# Reading a minibinder's interface with a DUF192 protein

The target is a DUF192 domain-containing protein from Panacagrimonas perspica, and the sequence used may cover just one domain. Its binding site combines loops, strands and a helix, offering hydrophobic side chains alongside backbone groups available for hydrogen bonding.

Target sequence: MVARAYDQEGQLIFTRVFLPSTFLQRLRGLLGRKAPYLRDAWWFKPCSAIHTFGMRFPIDVLHLSREGRILRISAAVPPSRISICAAGHQVVELREGAAAALRLEVGNRLEVRR

The starting design is a 76-residue minibinder: GEEELIDRLIEKLERLSGEPISYEEGKEIFRKLKEAAKRRGLSKEEFLDVLEEFESSPDDAPFRIHFYKLFHEVIR

Every structure and binding outcome here comes from computation, with nothing measured by experiment. Each step makes one or two substitutions in the template, the best binder so far, and compares the variant with it.

## Step 1: Glu73Ser

Binder Glu73, in helix 4, rests against target Pro46. With serine here the design ranks higher and becomes the template. Ser73 only grazes target Arg26, Pro46 and Cys47, so the gain may come from easing a long, charged side chain out of a tight spot.

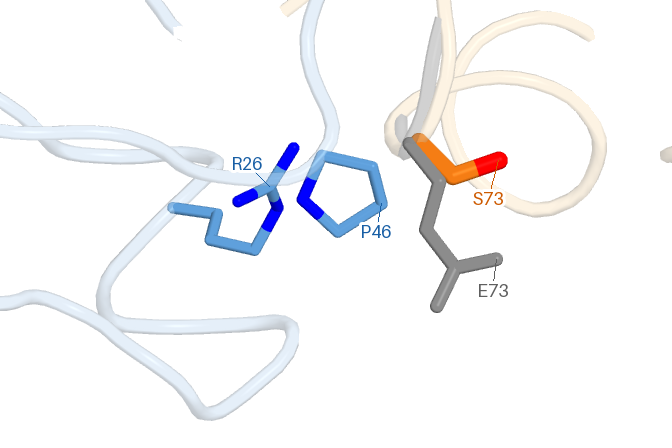
Glu73Ser near target Arg26 and Pro46, with the old side chain gray, the new one orange and target residues blue. Dashes in these pictures mark polar contacts in a single prediction; only those that persist from model to model count as bonds in the text.

## Step 2: Ile21Pro

Ile21, in a binder loop, lightly brushes target Ile84. Predicted binding is much weaker with proline. Pro21 makes no lasting target contact, but there was little to lose, so its rigid ring probably distorts the link between helices 1 and 2.

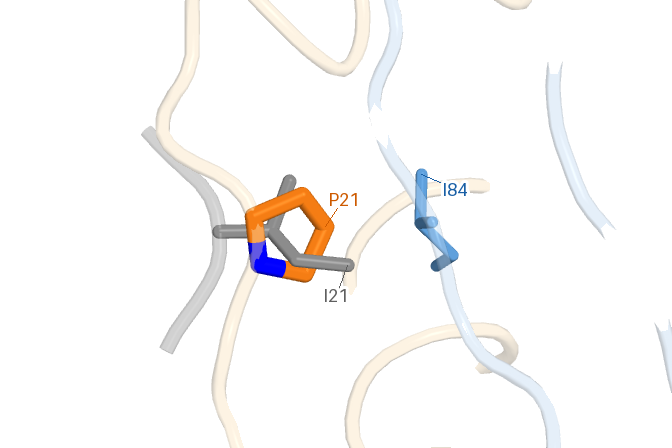
Ile21Pro beside target Ile84.

## Step 3: Phe63Met

The binder's loop residue Phe63 lies against target His51 and Phe53. The methionine variant is far inferior by the score. It cannot be placed reliably on the target, perhaps because a flexible chain is a poor replacement for a flat ring among aromatic neighbors.

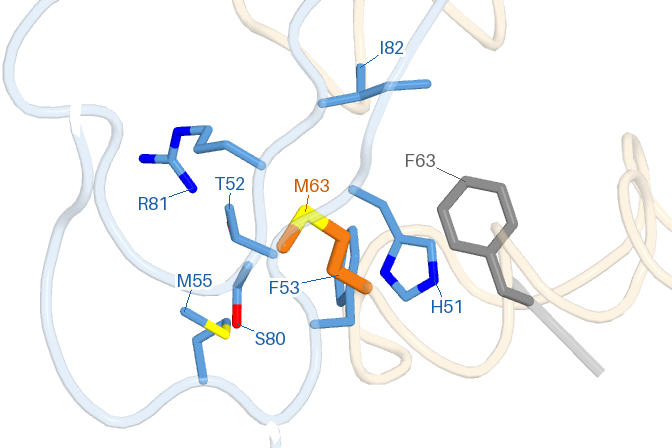
Phe63Met overlaid on the template's pose, near target His51, Phe53 and Ile82.

## Step 4: Ser17Trp and Pro62Trp

Binder Ser17, in helix 1, contacts target Ile82, while loop residue Pro62 meets target Phe53. The double tryptophan variant ranks far lower, and its placement is uncertain. Either large ring could crowd the interface, but their effects cannot be separated.

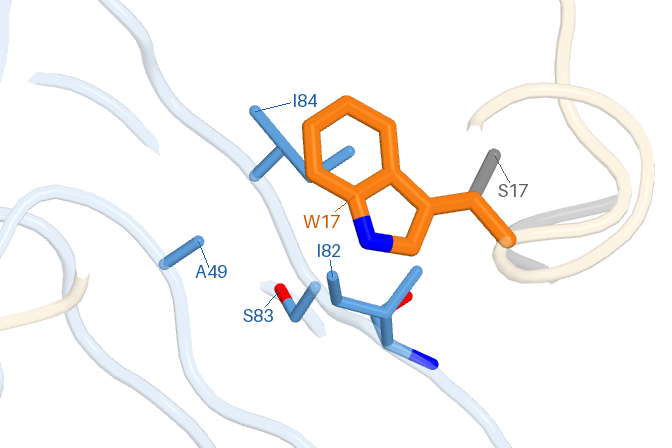
Ser17Trp overlaid on the template's pose, near target Ala49, Ile82 and Ile84.

## Step 5: Pro62Ile and His72Leu

Binder Pro62 touches target Phe53, and His72 in helix 4 leans on target Phe23 and hydrogen-bonds to target Arg26. Together, these substitutions are predicted to be very harmful. No dependable complex emerges. Leucine's lack of side-chain hydrogen bonding may matter, as may a loop loosened by losing proline.

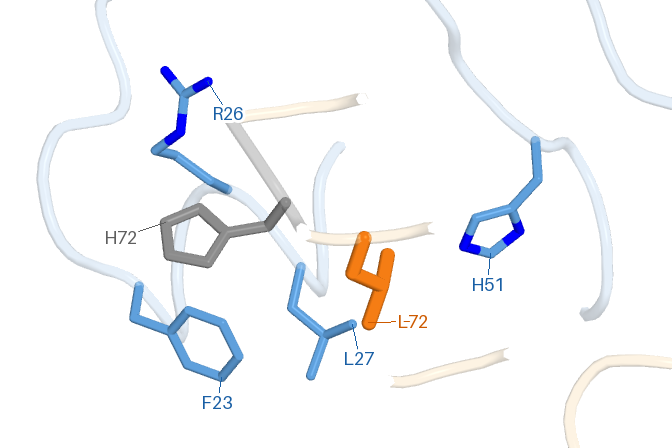
His72Leu among target Phe23, Arg26, Leu27 and His51.

## Step 6: Ile75Tyr

Ile75, in the binder's tail, sits against target Ala49 and Ile82. Tyrosine makes a much poorer predicted binder, with no clear binding mode. Its long, polar-tipped ring may not fit this small hydrophobic patch.

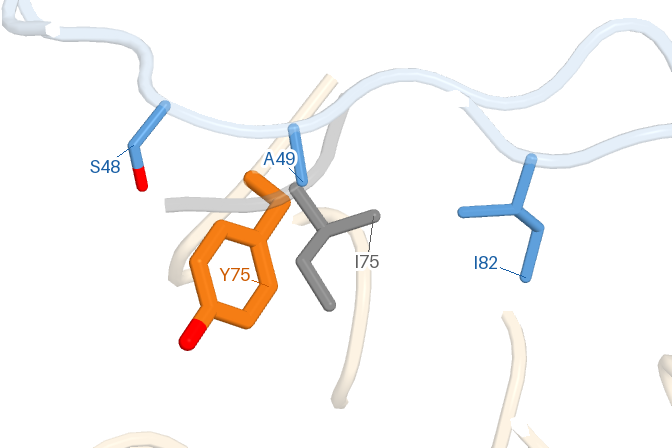
Ile75Tyr with target Ser48, Ala49 and Ile82.

## Step 7: Asp60Leu and Arg76Lys

The binder's loop residue Asp60 skims target Phe53. Its terminal Arg76 lies against target Phe44, Cys47 and Ile50, hydrogen-bonds to the target backbone at Arg26, Ala49 and His51, and forms a salt bridge with target Glu93.

The variant ranks far lower and has no reliable docked position. Lysine keeps the charge but lacks arginine's reach and flat, hydrogen-bonding guanidinium group. That is a plausible cause, although Leu60 may contribute.

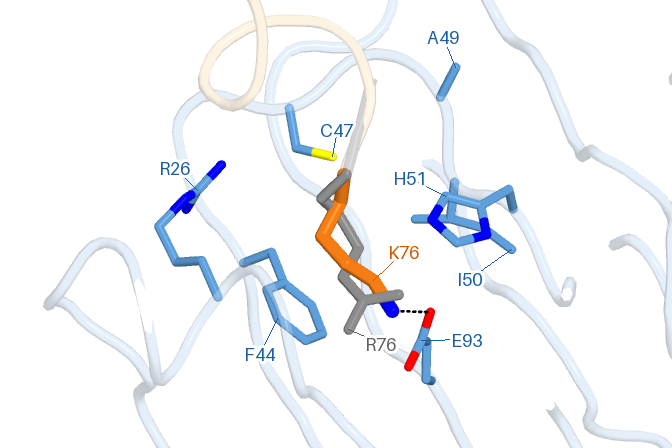
Arg76Lys with target residues including Phe44, Ile50 and Glu93.

## Step 8: Leu16Ile and Glu19Gln

Binder Leu16, in helix 1, contacts target Phe53 and Ile82 and shares a backbone hydrogen bond with the latter. The binder's loop residue Glu19 just reaches target Arg72. Predicted binding is weaker after both changes.

Ile16 keeps its contacts with target Ile82 but loses Phe53, while Gln19 still grazes Arg72. Binder Glu25 also loses its hydrogen bond to target Ala86. Branching nearer the backbone may shorten the reach of position 16, though neither substitution is tested alone.

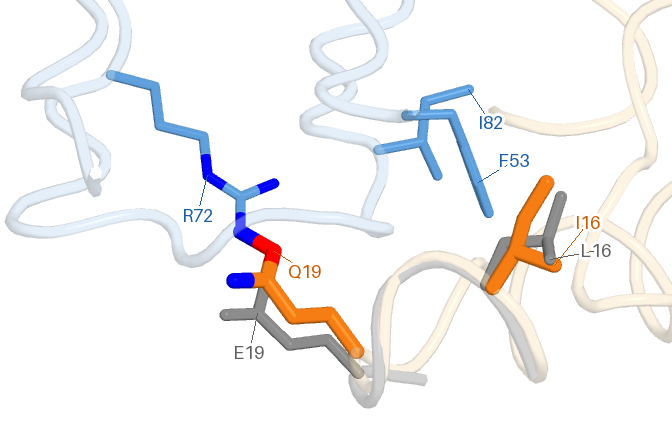
Leu16Ile and Glu19Gln with target Phe53, Arg72 and Ile82.

## Step 9: Leu13Phe and Leu16Gln

In binder helix 1, Leu13 touches target Ile84, and Leu16 spans target Phe53 and Ile82. This pair of substitutions is far inferior by the score. Phe13 adds contact with target Ile82, while Gln16 keeps Ile82 and loses Phe53. A polar amide may be costly on this oily surface, or the new ring may crowd it.

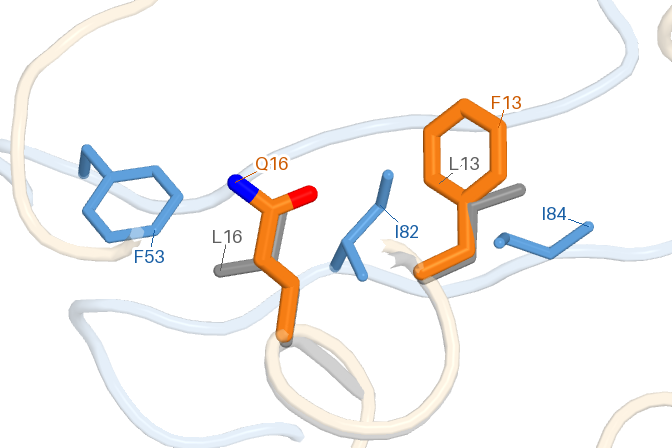
Leu13Phe and Leu16Gln with target Phe53, Ile82 and Ile84.

## Step 10: Phe63Gln

Glutamine replaces the binder ring that meets target His51 and Phe53. The result is a much poorer predicted binder, whose position on the target is unresolved. With both polar glutamine and nonpolar methionine faring badly, the ring itself seems to matter.

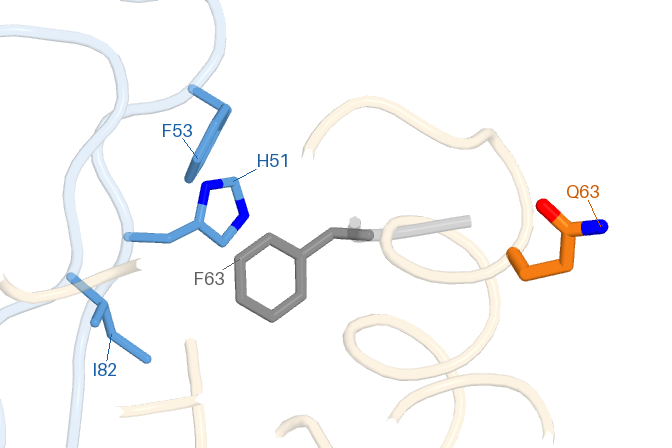
Phe63Gln overlaid on the template's pose, with target His51, Phe53 and Ile82.

## Step 11: Ser73Gly and Arg76Lys

Binder Ser73 lightly touches target Arg26, Pro46 and Cys47, while Arg76 bridges to target Glu93 beside Phe44 and Ile50. Predicted binding becomes much weaker, with no trustworthy arrangement of the chains. Lysine is shared with step 7, which casts suspicion on it, but glycine could also fray helix 4.

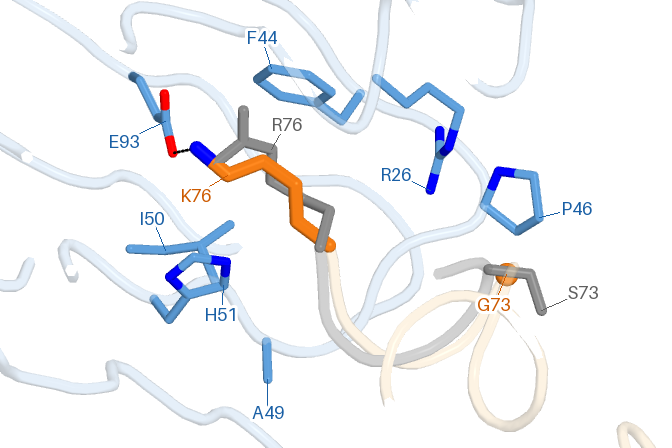
Ser73Gly and Arg76Lys near target Arg26, Phe44, Pro46 and Glu93.

## Step 12: Arg31Glu and Tyr68Gln

Binder Arg31, in helix 2, has no persistent target contact. Tyr68, in helix 4, rests on target Phe23, Arg26 and Leu27 and hydrogen-bonds to the backbone of Arg26 and Leu27. The variant is superior by the score, and both substitutions enter the template.

Gln68 still touches target Phe23 and Leu27 and hydrogen-bonds to target His51, suggesting that a slimmer polar group suits this spot. Glu31 also lacks a regular target partner but might help through charge, so neither change can claim the gain alone.

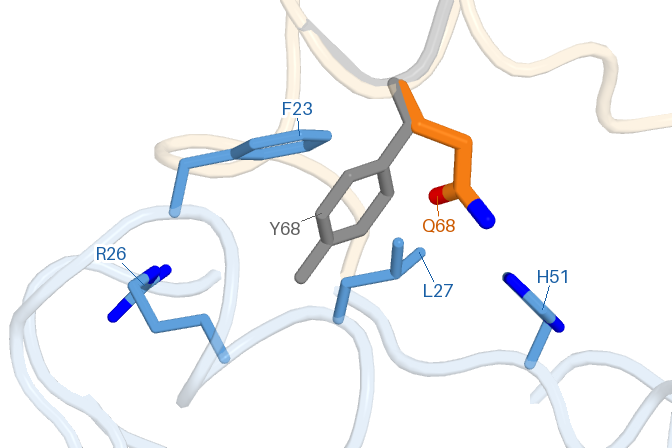
Tyr68Gln with target Phe23, Arg26, Leu27 and His51.

## Step 13: Ile29Phe

Binder Ile29, in helix 2, lies on target Ile84 and Ala86. Phenylalanine is predicted to be helpful and is carried forward.

Phe29 keeps those partners and reaches target Ala49, probably filling the hydrophobic space more completely. Elsewhere, binder Glu28 gains contact with target Ala87, and binder Phe63 with target Ile82. There are losses too: binder Leu16 leaves target Phe53, His72 gives up its side-chain hydrogen bond to target Arg26, and Ser73 loses a backbone hydrogen bond with target Cys47.

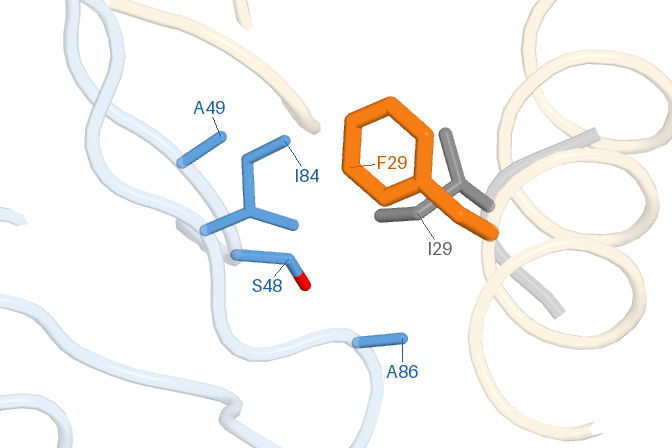
Ile29Phe with target Ser48, Ala49, Ile84 and Ala86.

## Step 14: Arg76Gln

Binder Arg76 still contacts target Phe44, Cys47 and Ile50, pairs with the backbone of Ala49 and His51, and bridges to Glu93. With glutamine, the design ranks far lower. The binder shifts, Gln76 holds no stable contact, and binder Glu28 loses target Ala87. A shorter, neutral side chain apparently cannot anchor the tail.

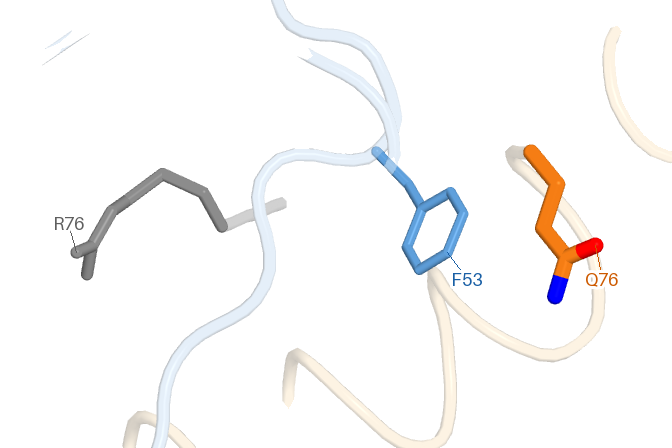
Arg76Gln with target Phe53, the template overlaid on the variant's pose.

## Step 15: Ile75Met

In this template, binder Ile75 touches target Ala49. Methionine is predicted to be very harmful. Met75 keeps that contact and adds target Ile82, while binder Pro62 loses target Phe53. These modest changes do not explain so large a drop.

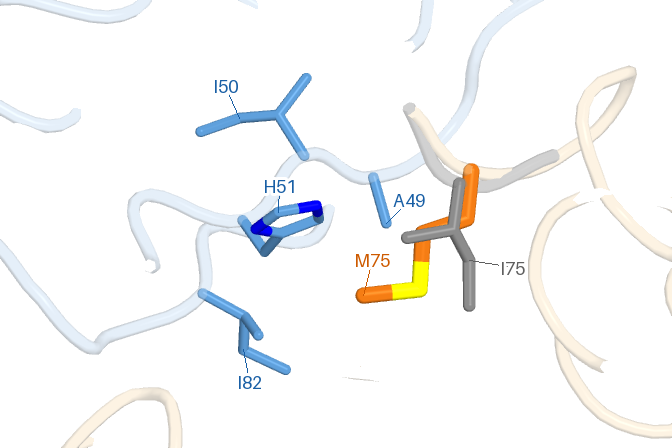
Ile75Met with target Ala49, Ile50, His51 and Ile82.

## Step 16: Glu28Phe

Glu28, in binder helix 2, runs along target Ala86 and Ala87. Phenylalanine gives much weaker predicted binding and leaves the complex ill-defined. A rigid hydrophobic ring may fit poorly against this loop.

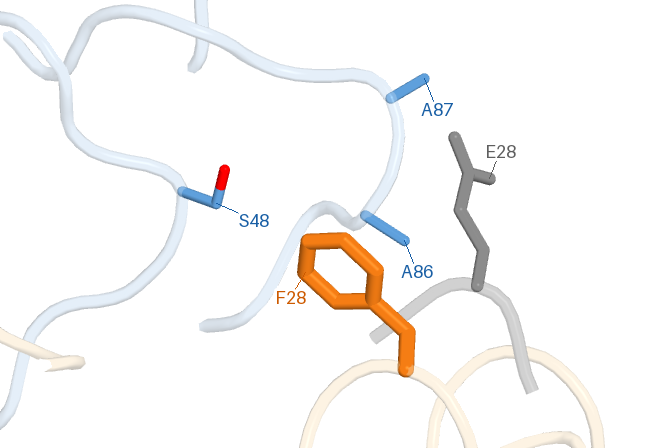
Glu28Phe with target Ser48, Ala86 and Ala87.

## Step 17: Glu25Met and Asp59Tyr

Binder Glu25, in helix 2, forms a salt bridge with target Arg72 and touches target Ala86, hydrogen-bonding to its backbone. The binder's loop residue Asp59 brushes target Phe53. The variant is far inferior by the score and cannot be positioned with confidence. Methionine cannot reproduce those polar bonds, a likely cost, though the tyrosine may share the blame.

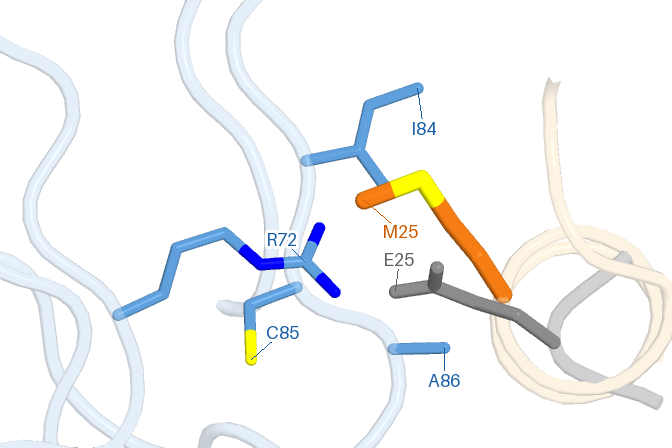
Glu25Met overlaid on the template's pose, near target Arg72 and Ala86.

## Step 18: Val74Trp

Binder Val74 ends helix 4, its backbone hydrogen-bonded to that of target Ser48 and Ala49. Tryptophan makes a far poorer predicted binder, with no settled placement. Its bulk may keep the backbones from approaching closely.

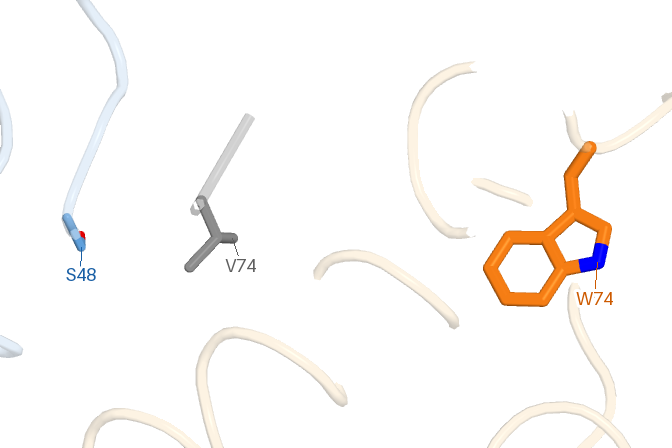
Val74Trp overlaid on the template's pose, beside target Ser48.

## Step 19: Arg76Ala

Alanine truncates the binder side chain that reaches target Phe44, Cys47, Ile50 and Glu93. The design ranks far lower, and no convincing complex is predicted. Alanine could in principle keep the backbone hydrogen bonds, so arginine's side chain appears necessary.

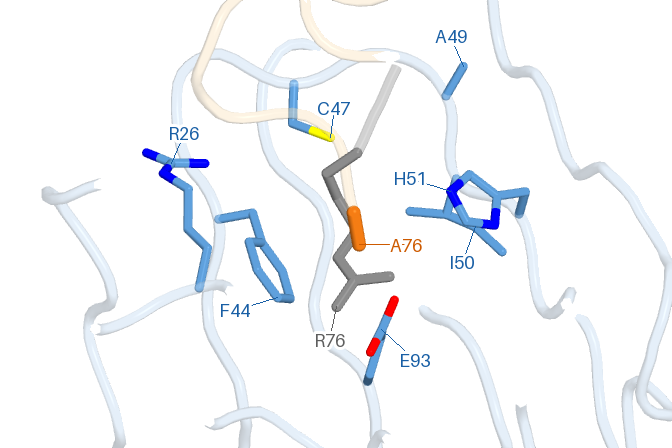
Arg76Ala near target Phe44, Cys47, Ile50 and Glu93.

## What this target wants

The best design carries Ile29Phe, Arg31Glu, Tyr68Gln and Glu73Ser. It ranks far higher than the start, and its interface is predicted with confidence.

Final sequence: GEEELIDRLIEKLERLSGEPISYEEGKEFFEKLKEAAKRRGLSKEEFLDVLEEFESSPDDAPFRIHFQKLFHSVIR

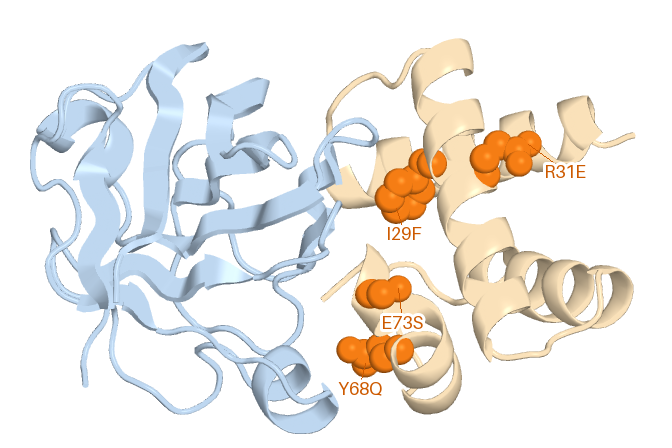
The final complex, with the target pale blue, the binder pale orange and side chains that differ from the start as orange spheres.

The predictions favor a binder whose positions 74 and 76 pair with the target backbone at Ser48, Ala49 and His51, with arginine at 76 reaching target Glu93. They favor phenylalanine at binder position 63, against target His51 and Phe53, and at 29, over target Ala49, Ile84 and Ala86. Serine suits binder position 73, isoleucine 75 and glutamate 28. Paired substitutions give more tentative support to binder Leu13 and Leu16 on the hydrophobic patch, Pro62 beside target Phe53, and Glu25, Gln68 and His72 for polar contacts.

The predictions argue against shortening binder Arg76, removing the ring at 63, or placing proline at 21, methionine at 75 or large aromatics at 28, 74 and 75. Extra bulk is favored only at position 29, where there appears to be hydrophobic space to fill.